Scientist: The target is a STAS/SEC14 domain-containing protein from Alteromonadaceae.

Target sequence: MKIFSNPNAKLKSKYGQYQIAVLGSIVGVSAEGMADAAAIERYARDMMDVINSFDGDRWAFLGFLHGSALLTKAGEAELQRSIEWRAKHGMKLGALVIGDTTVQPIVRAQFQRIYDKAGLELGIFTNEEDAIEWLNEKGFES

Starting binder: MSEFEKILREAAKEALKIPEEKIPEFMEDLLDDEKIILITKYLVKKYGEEKAEEILEELIEEYLKMREASRQ

Here is the predicted structure of the unmutated complex.
Amino acid sequence: MKIFSNPNAKLKSKYGQYQIAVLGSIVGVSAEGMADAAAIERYARDMMDVINSFDGDRWAFLGFLHGSALLTKAGEAELQRSIEWRAKHGMKLGALVIGDTTVQPIVRAQFQRIYDKAGLELGIFTNEEDAIEWLNEKGFES
Amino acid sequence: MSEFEKILREAAKEALKIPEEKIPEFMEDLLDDEKIILITKYLVKKYGEEKAEEILEELIEEYLKMREASRQ
């Protein structure tokens, strides 16, 4: 997790937290806990700011999901809007590193629906090394 | 008591092993990641993944609405 030693943005709330960092053509996010619509809206604004200041026209998302990482229905809708915006602003695909949590089937389904509707490829992994290797194979590097 | 509250009380007793006399305290400080993970396991085992997701999303939304309204 050294990608987040100097994050581009972060937020801590009573229900969850996130950090955003850019490394080469990869935009990384570490997120923990449940997310409702308000949390996702704040996160989406920070992501928009990071992406708008990004000097590049193609990038890949690398997400680290900790804890439950569950989205409310309204949170899923907000994240859908954000990811569709990101697809129009250089995002080509995403990799998610999901820890050994017991909510994986539900979280996998939520994110797969979002990426499918946005027309983006999604890879899901249980460790950082496999996710980064996959991103490198797809032409994105830190 | 709503249907969602009934399901949460059942899950607290069966999944979290919370004694009946402690249920009121649990309902006041209900959701953290550890409890959600255990409740989700219970719901998946009892109802299957698709139904569990529907129940869980609705329960979380209703609970958060109740917490927001009561935090005045």

Colleague: Every structure here, and every gain, loss or tie, is computed rather than measured.

Scientist: The first candidate is V44L+L64F. Binder V44 has no stable contact, and L64 only grazes target Y15, D36 and T72. Is predicted binding up, down or flat?

Colleague: Up, by a lot, and this becomes the template we build on and compare against. L44 reaches target P105 and I106, while F64 rests against M34, A35, D36 and T72. Both larger side chains probably bury more surface, though their shares can't be separated.

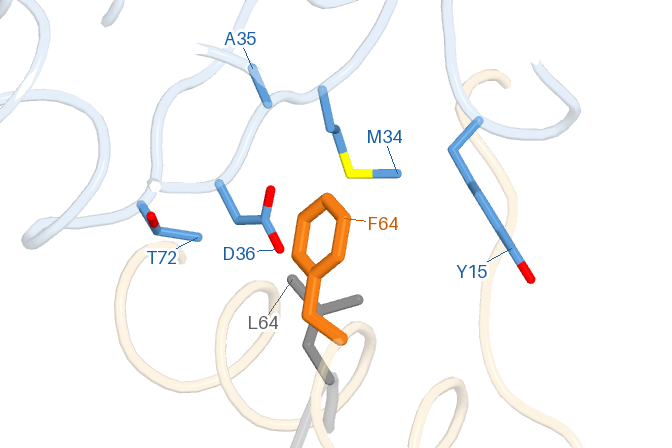
Binder mutation L64F near target Y15, M34, A35, D36 and T72, with the old side chain gray, the new one orange and target residues blue. Here and below, any dashes link polar atoms that lie close in one sampled model; some don't hold up in repeat predictions, and the text doesn't count them.

Scientist: Binder E53 touches target I106 and forms a salt bridge with R113, but lies near the like-charged E76. F64 covers M34 through D36, plus T72. Does E53L+F64A make a better or worse binder?

Colleague: A worse one, by prediction. L53 meets target I106 and A109 but cannot pair with R113, and A64 merely brushes T72. Losing either the bridge or the ring could be responsible.

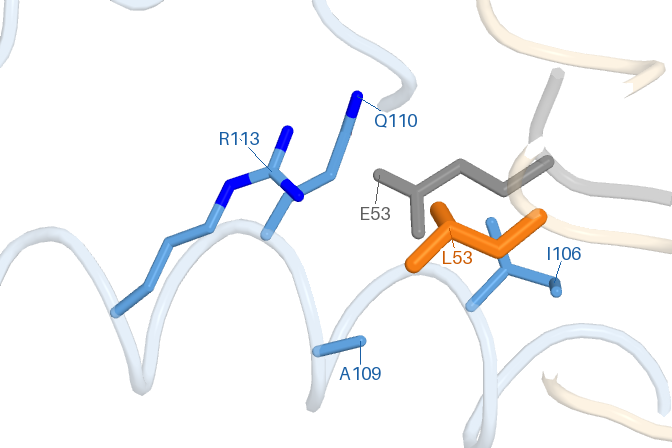
E53L beside target I106, A109, Q110 and R113.

Scientist: Binder I37 lies against target G67, S68, D100, T102 and V103, and L44 against P105 and I106. Does I37Y+L44V weaken or strengthen the grip?

Colleague: It weakens the modelled grip. Y37 hydrogen-bonds with target S68 and T102, but V44 loses hold of P105 and I106. The new bonds may not repay that lost packing, or tyrosine may itself fit less well.

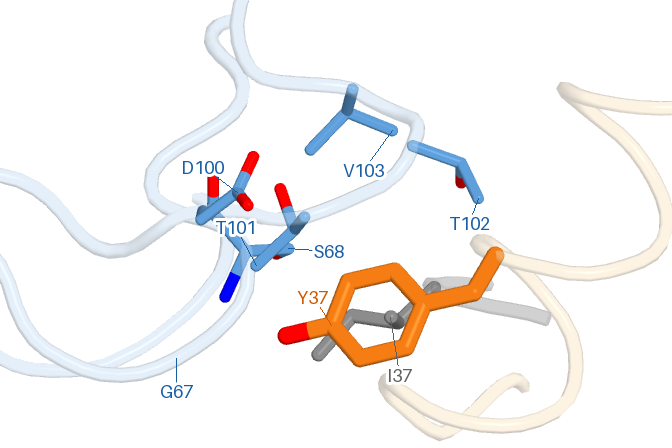
I37Y among target G67, S68 and D100 through V103.

Scientist: Binder A52 has no lasting contact, while I60 sits on target M34, L70 and T72. Briefly, A52T+I60M and binding?

Colleague: Predicted binding improves, and both mutations enter the template. T52 reaches target I106, and M60 adds L71 to that position's partners. Threonine's extra bulk and methionine's flexible reach plausibly fill gaps along this nonpolar surface.

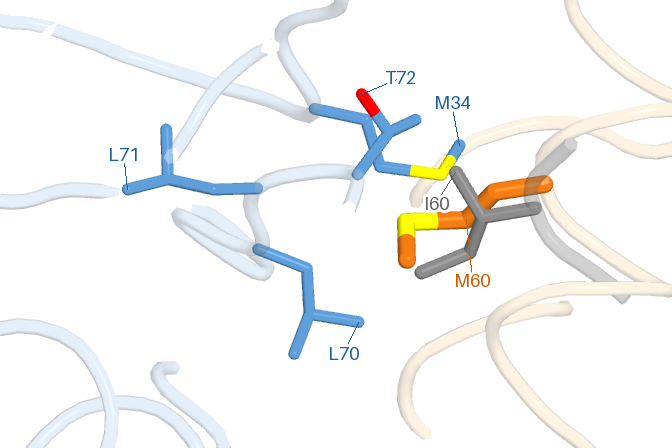
I60M with target M34, L70, L71 and T72.

Scientist: Binder L56 contacts target L70 and I106. E57 touches T72 and K73 and hydrogen-bonds to the K73 backbone. Would you expect L56N+E57N to loosen the hold?

Colleague: No, the computed hold is about the same, and the template stays. N56 only skims its partners, but N57 keeps the backbone bond and binder I36 picks up target L70. That bond needs no charge, which may explain why an amide serves.

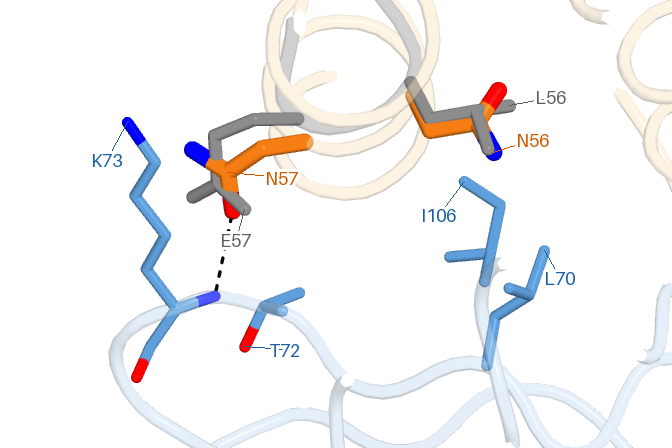
L56N+E57N near target L70, T72, K73 and I106.

Scientist: Binder I36 rests on target M34, and L56 on L70 and I106. If I36K+L56I were made, would it lose grip?

Colleague: Yes, heavily in the prediction, which no longer places the binder reliably. Position 56 has just tolerated asparagine, so I suspect the lysine, a charge pressed against nonpolar target M34. Isoleucine's branching could also contribute.

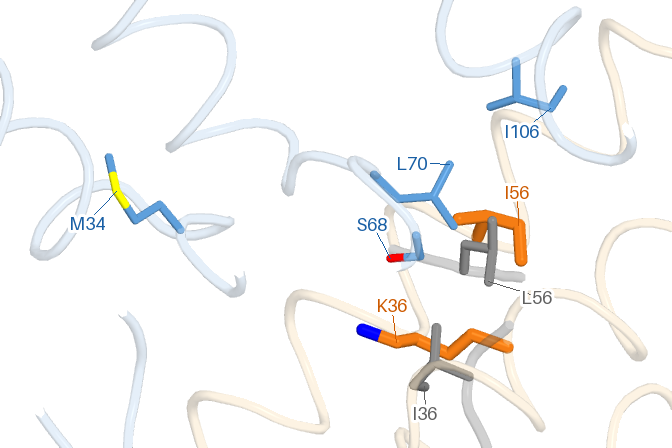
I36K+L56I with target M34, S68, L70 and I106.

Scientist: Take I36L alone, changing the same binder contact with target M34. Up, down or flat?

Colleague: Down, as modelled. L36 touches both target M34 and L70, but binder D33 loses a hydrogen bond to the M34 backbone. Leucine is similarly greasy, so shape may matter here, though the contacts give no clear cause.

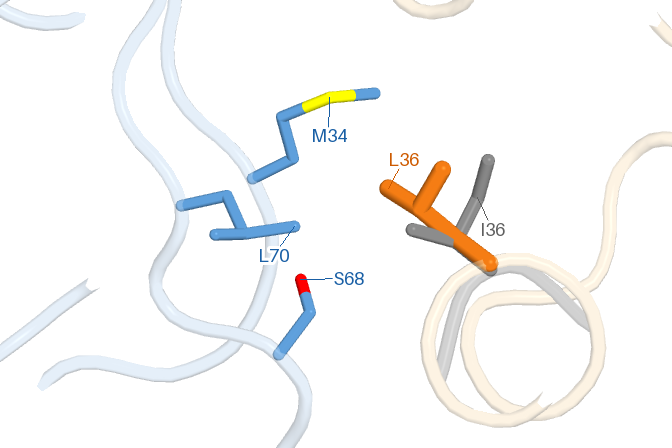
I36L beside target M34, S68 and L70.

Scientist: Binder D32 makes only glancing contact with target M34. Is D32I a better or a worse binder?

Colleague: A better one in the prediction, so I32 joins the template. It still hardly touches target M34, and the bond from binder D33 to that residue's backbone disappears here too. The contacts don't explain the gain.

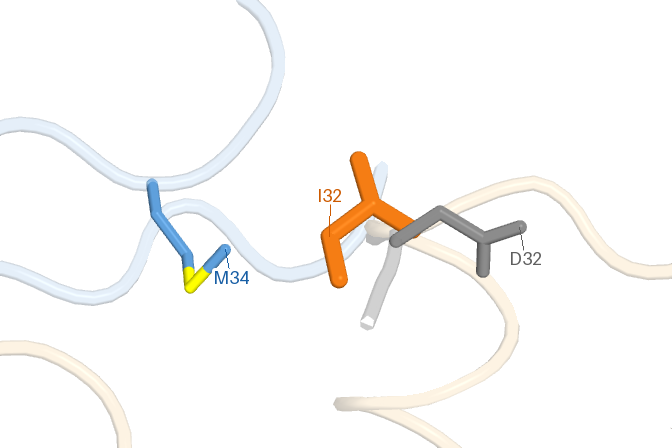
D32I next to target M34.

Scientist: Binder M60 contacts target M34 and L70 through T72, while F64 covers M34 through D36, plus T72. Does M60D+F64H strengthen the grip or weaken it?

Colleague: It sharply weakens the predicted grip, leaving no trustworthy bound structure. Burying aspartate among methionine and leucines is probably costly, and histidine is a smaller, more polar ring than phenylalanine. Either could do the damage.

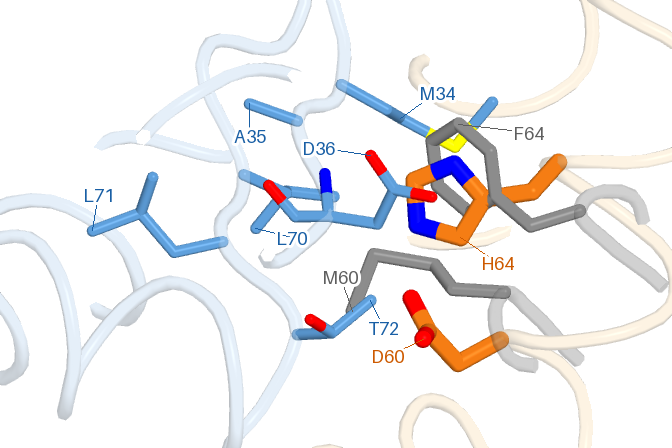
M60D+F64H overlaid on the template's pose, with target M34, A35, D36, L70, L71 and T72.

Scientist: Binder Y63 leans on target M34. In short, Y63D and binding?

Colleague: It severely impairs computed binding, and the complex becomes uncertain. As a lone mutation, it shows that this position matters. The ring likely shelters target M34, which a short, charged side chain cannot do.

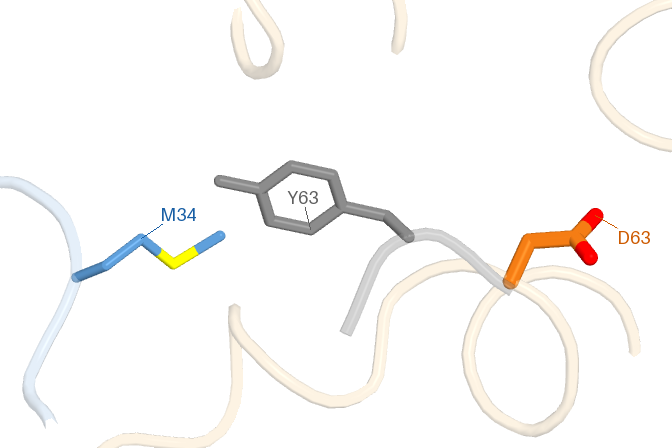
Y63D beside target M34.

Scientist: Binder E57 touches target T72 and bonds to the K73 backbone, and F64 spans M34, A35, D36 and T72. Should E57D+F64L loosen the hold?

Colleague: Yes, it is predicted to loosen. D57 keeps the backbone bond but leaves target T72, L64 retains only M34 and D36, and binder M60 slips off L71. Asparagine at 57 was tolerated with similar contacts, so the missing ring is the likelier cause, though aspartate isn't cleared.

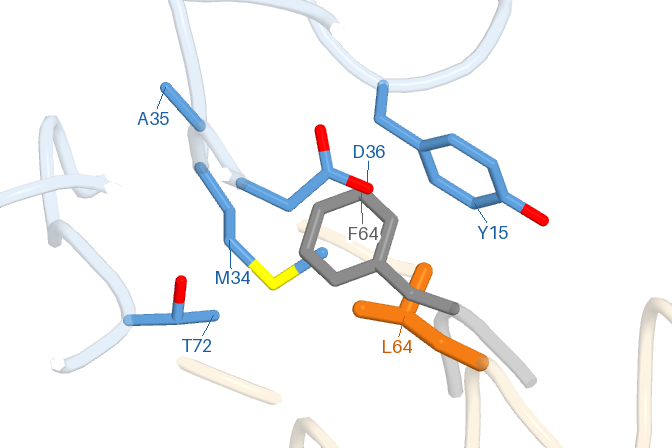
F64L near target Y15, M34, A35, D36 and T72.

Scientist: Binder E57, in helix 4, has those same contacts with target T72 and K73. Would an E57P variant lose grip?

Colleague: Yes, the modelled grip falls steeply. P57 makes only faint contacts, and the bond to the target K73 backbone is gone. Farther away, binder D33 lets go of target S68, and binder I36 of target M34. Proline probably distorts the helix and shifts the whole interface.

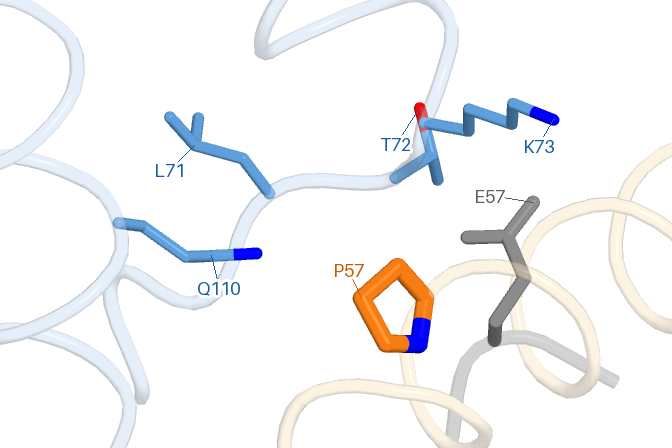
E57P with target L71, T72, K73 and Q110.

Scientist: Binder K41 touches target T102. After K41D, is binding up, down or flat?

Colleague: Essentially flat in the prediction, so the template keeps lysine. D41 still touches target T102, suggesting that this contact cares little about charge.

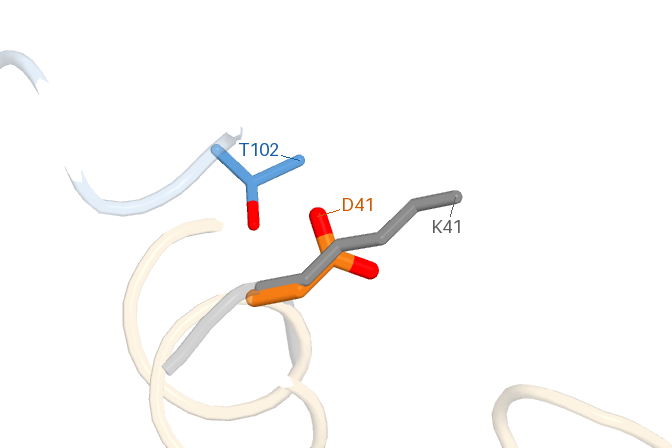
K41D beside target T102.

Scientist: Binder K41 again contacts target T102, while E53 touches I106 and pairs with R113, close to E76. Is K41N+E53K better or worse?

Colleague: Far worse, by prediction, with no dependable placement on the target. Position 41 tolerated charge reversal, so suspicion falls on K53. It might attract target E76, but would replace the salt bridge to R113 with repulsion.

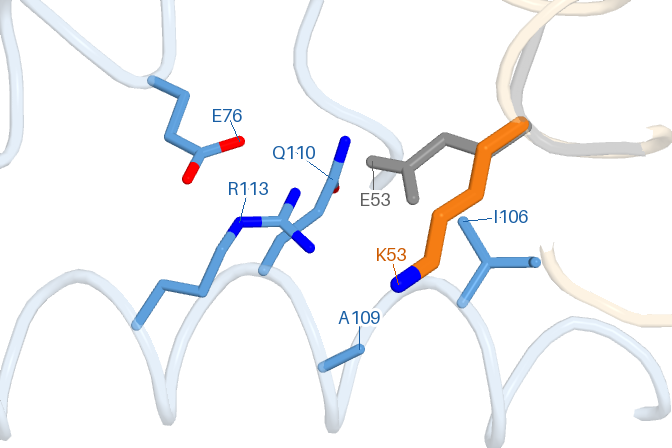
E53K superimposed on the template's pose, with target E76, I106, A109, Q110 and R113.

Scientist: In the current template, binder I36 contacts target M34 and L70, and T52 contacts I106. Does I36Q+T52W weaken or strengthen the grip?

Colleague: The computed grip weakens drastically, and no convincing complex emerges. Glutamine would bring a polar group to a greasy patch, while tryptophan may be too bulky beside target I106. The pair doesn't tell us which matters more.

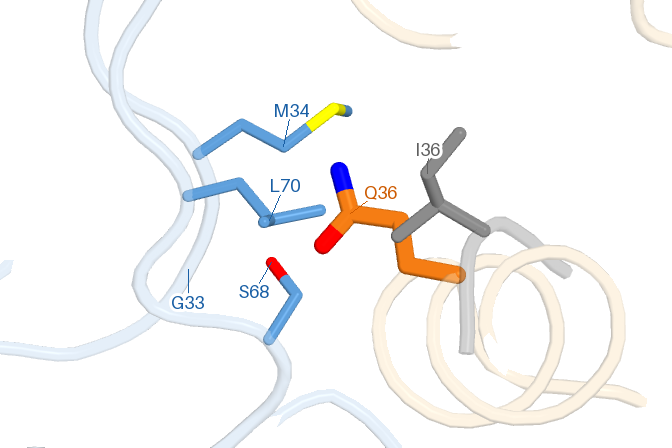
I36Q placed on the template's pose, with target G33, M34, S68 and L70.

Scientist: Briefly, I36G, at that same binder contact with target M34 and L70, and binding?

Colleague: Predicted binding is greatly impaired, with no reliable docking. Glycine removes the side chain and tends to destabilize helices, so both packing and local structure may suffer.

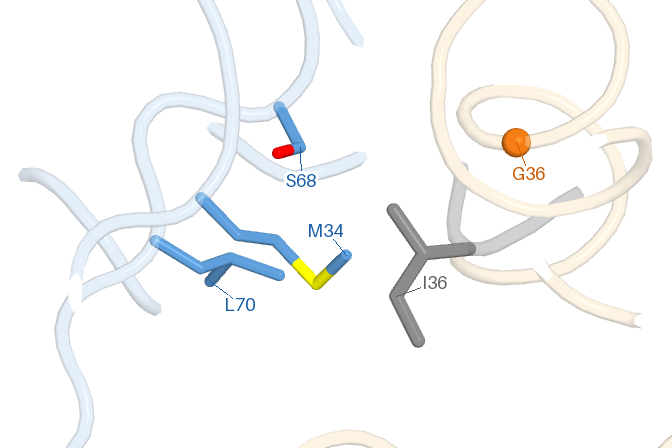
I36G near target M34, S68 and L70.

Scientist: Which design comes out best overall?

Colleague: The one carrying D32I+V44L+A52T+I60M+L64F. It is predicted to bind far better than the starting design, with a confidently modelled interface.

Final binder: MSEFEKILREAAKEALKIPEEKIPEFMEDLLIDEKIILITKYLLKKYGEEKTEEILEELMEEYFKMREASRQ

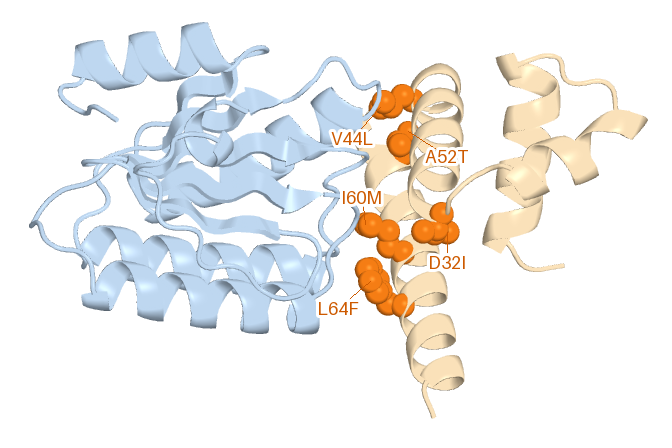
The whole final complex, with the target pale blue, the binder pale orange and side chains that differ from the start as orange spheres.

Scientist: What does this target want from a binder?

Colleague: The predictions favor nonpolar cover from binder helices 3 and 4 over two patches. Around target M34 and L70 through T72, they favor binder I36, M60, Y63 and F64: isoleucine in preference even to leucine, a flexible hydrophobic chain, and two aromatic rings. At target P105 and I106, they favor binder L44 and T52. The evidence for 44, 52, 60 and 64 comes from paired mutations, so it is less direct. Binder I32 also helps, for no evident reason.

The favored design also keeps polar links from binder D33 to target S68, from E53 to target R113, and from position 57 to the target K73 backbone. Binder position 41 tolerates either charge, and 56 and 57 accept asparagine together. The predictions argue against charged or polar replacements in the cluster around target M34, glycine at binder 36, smaller side chains at 64, proline at 57 and, probably, a positive charge facing target R113.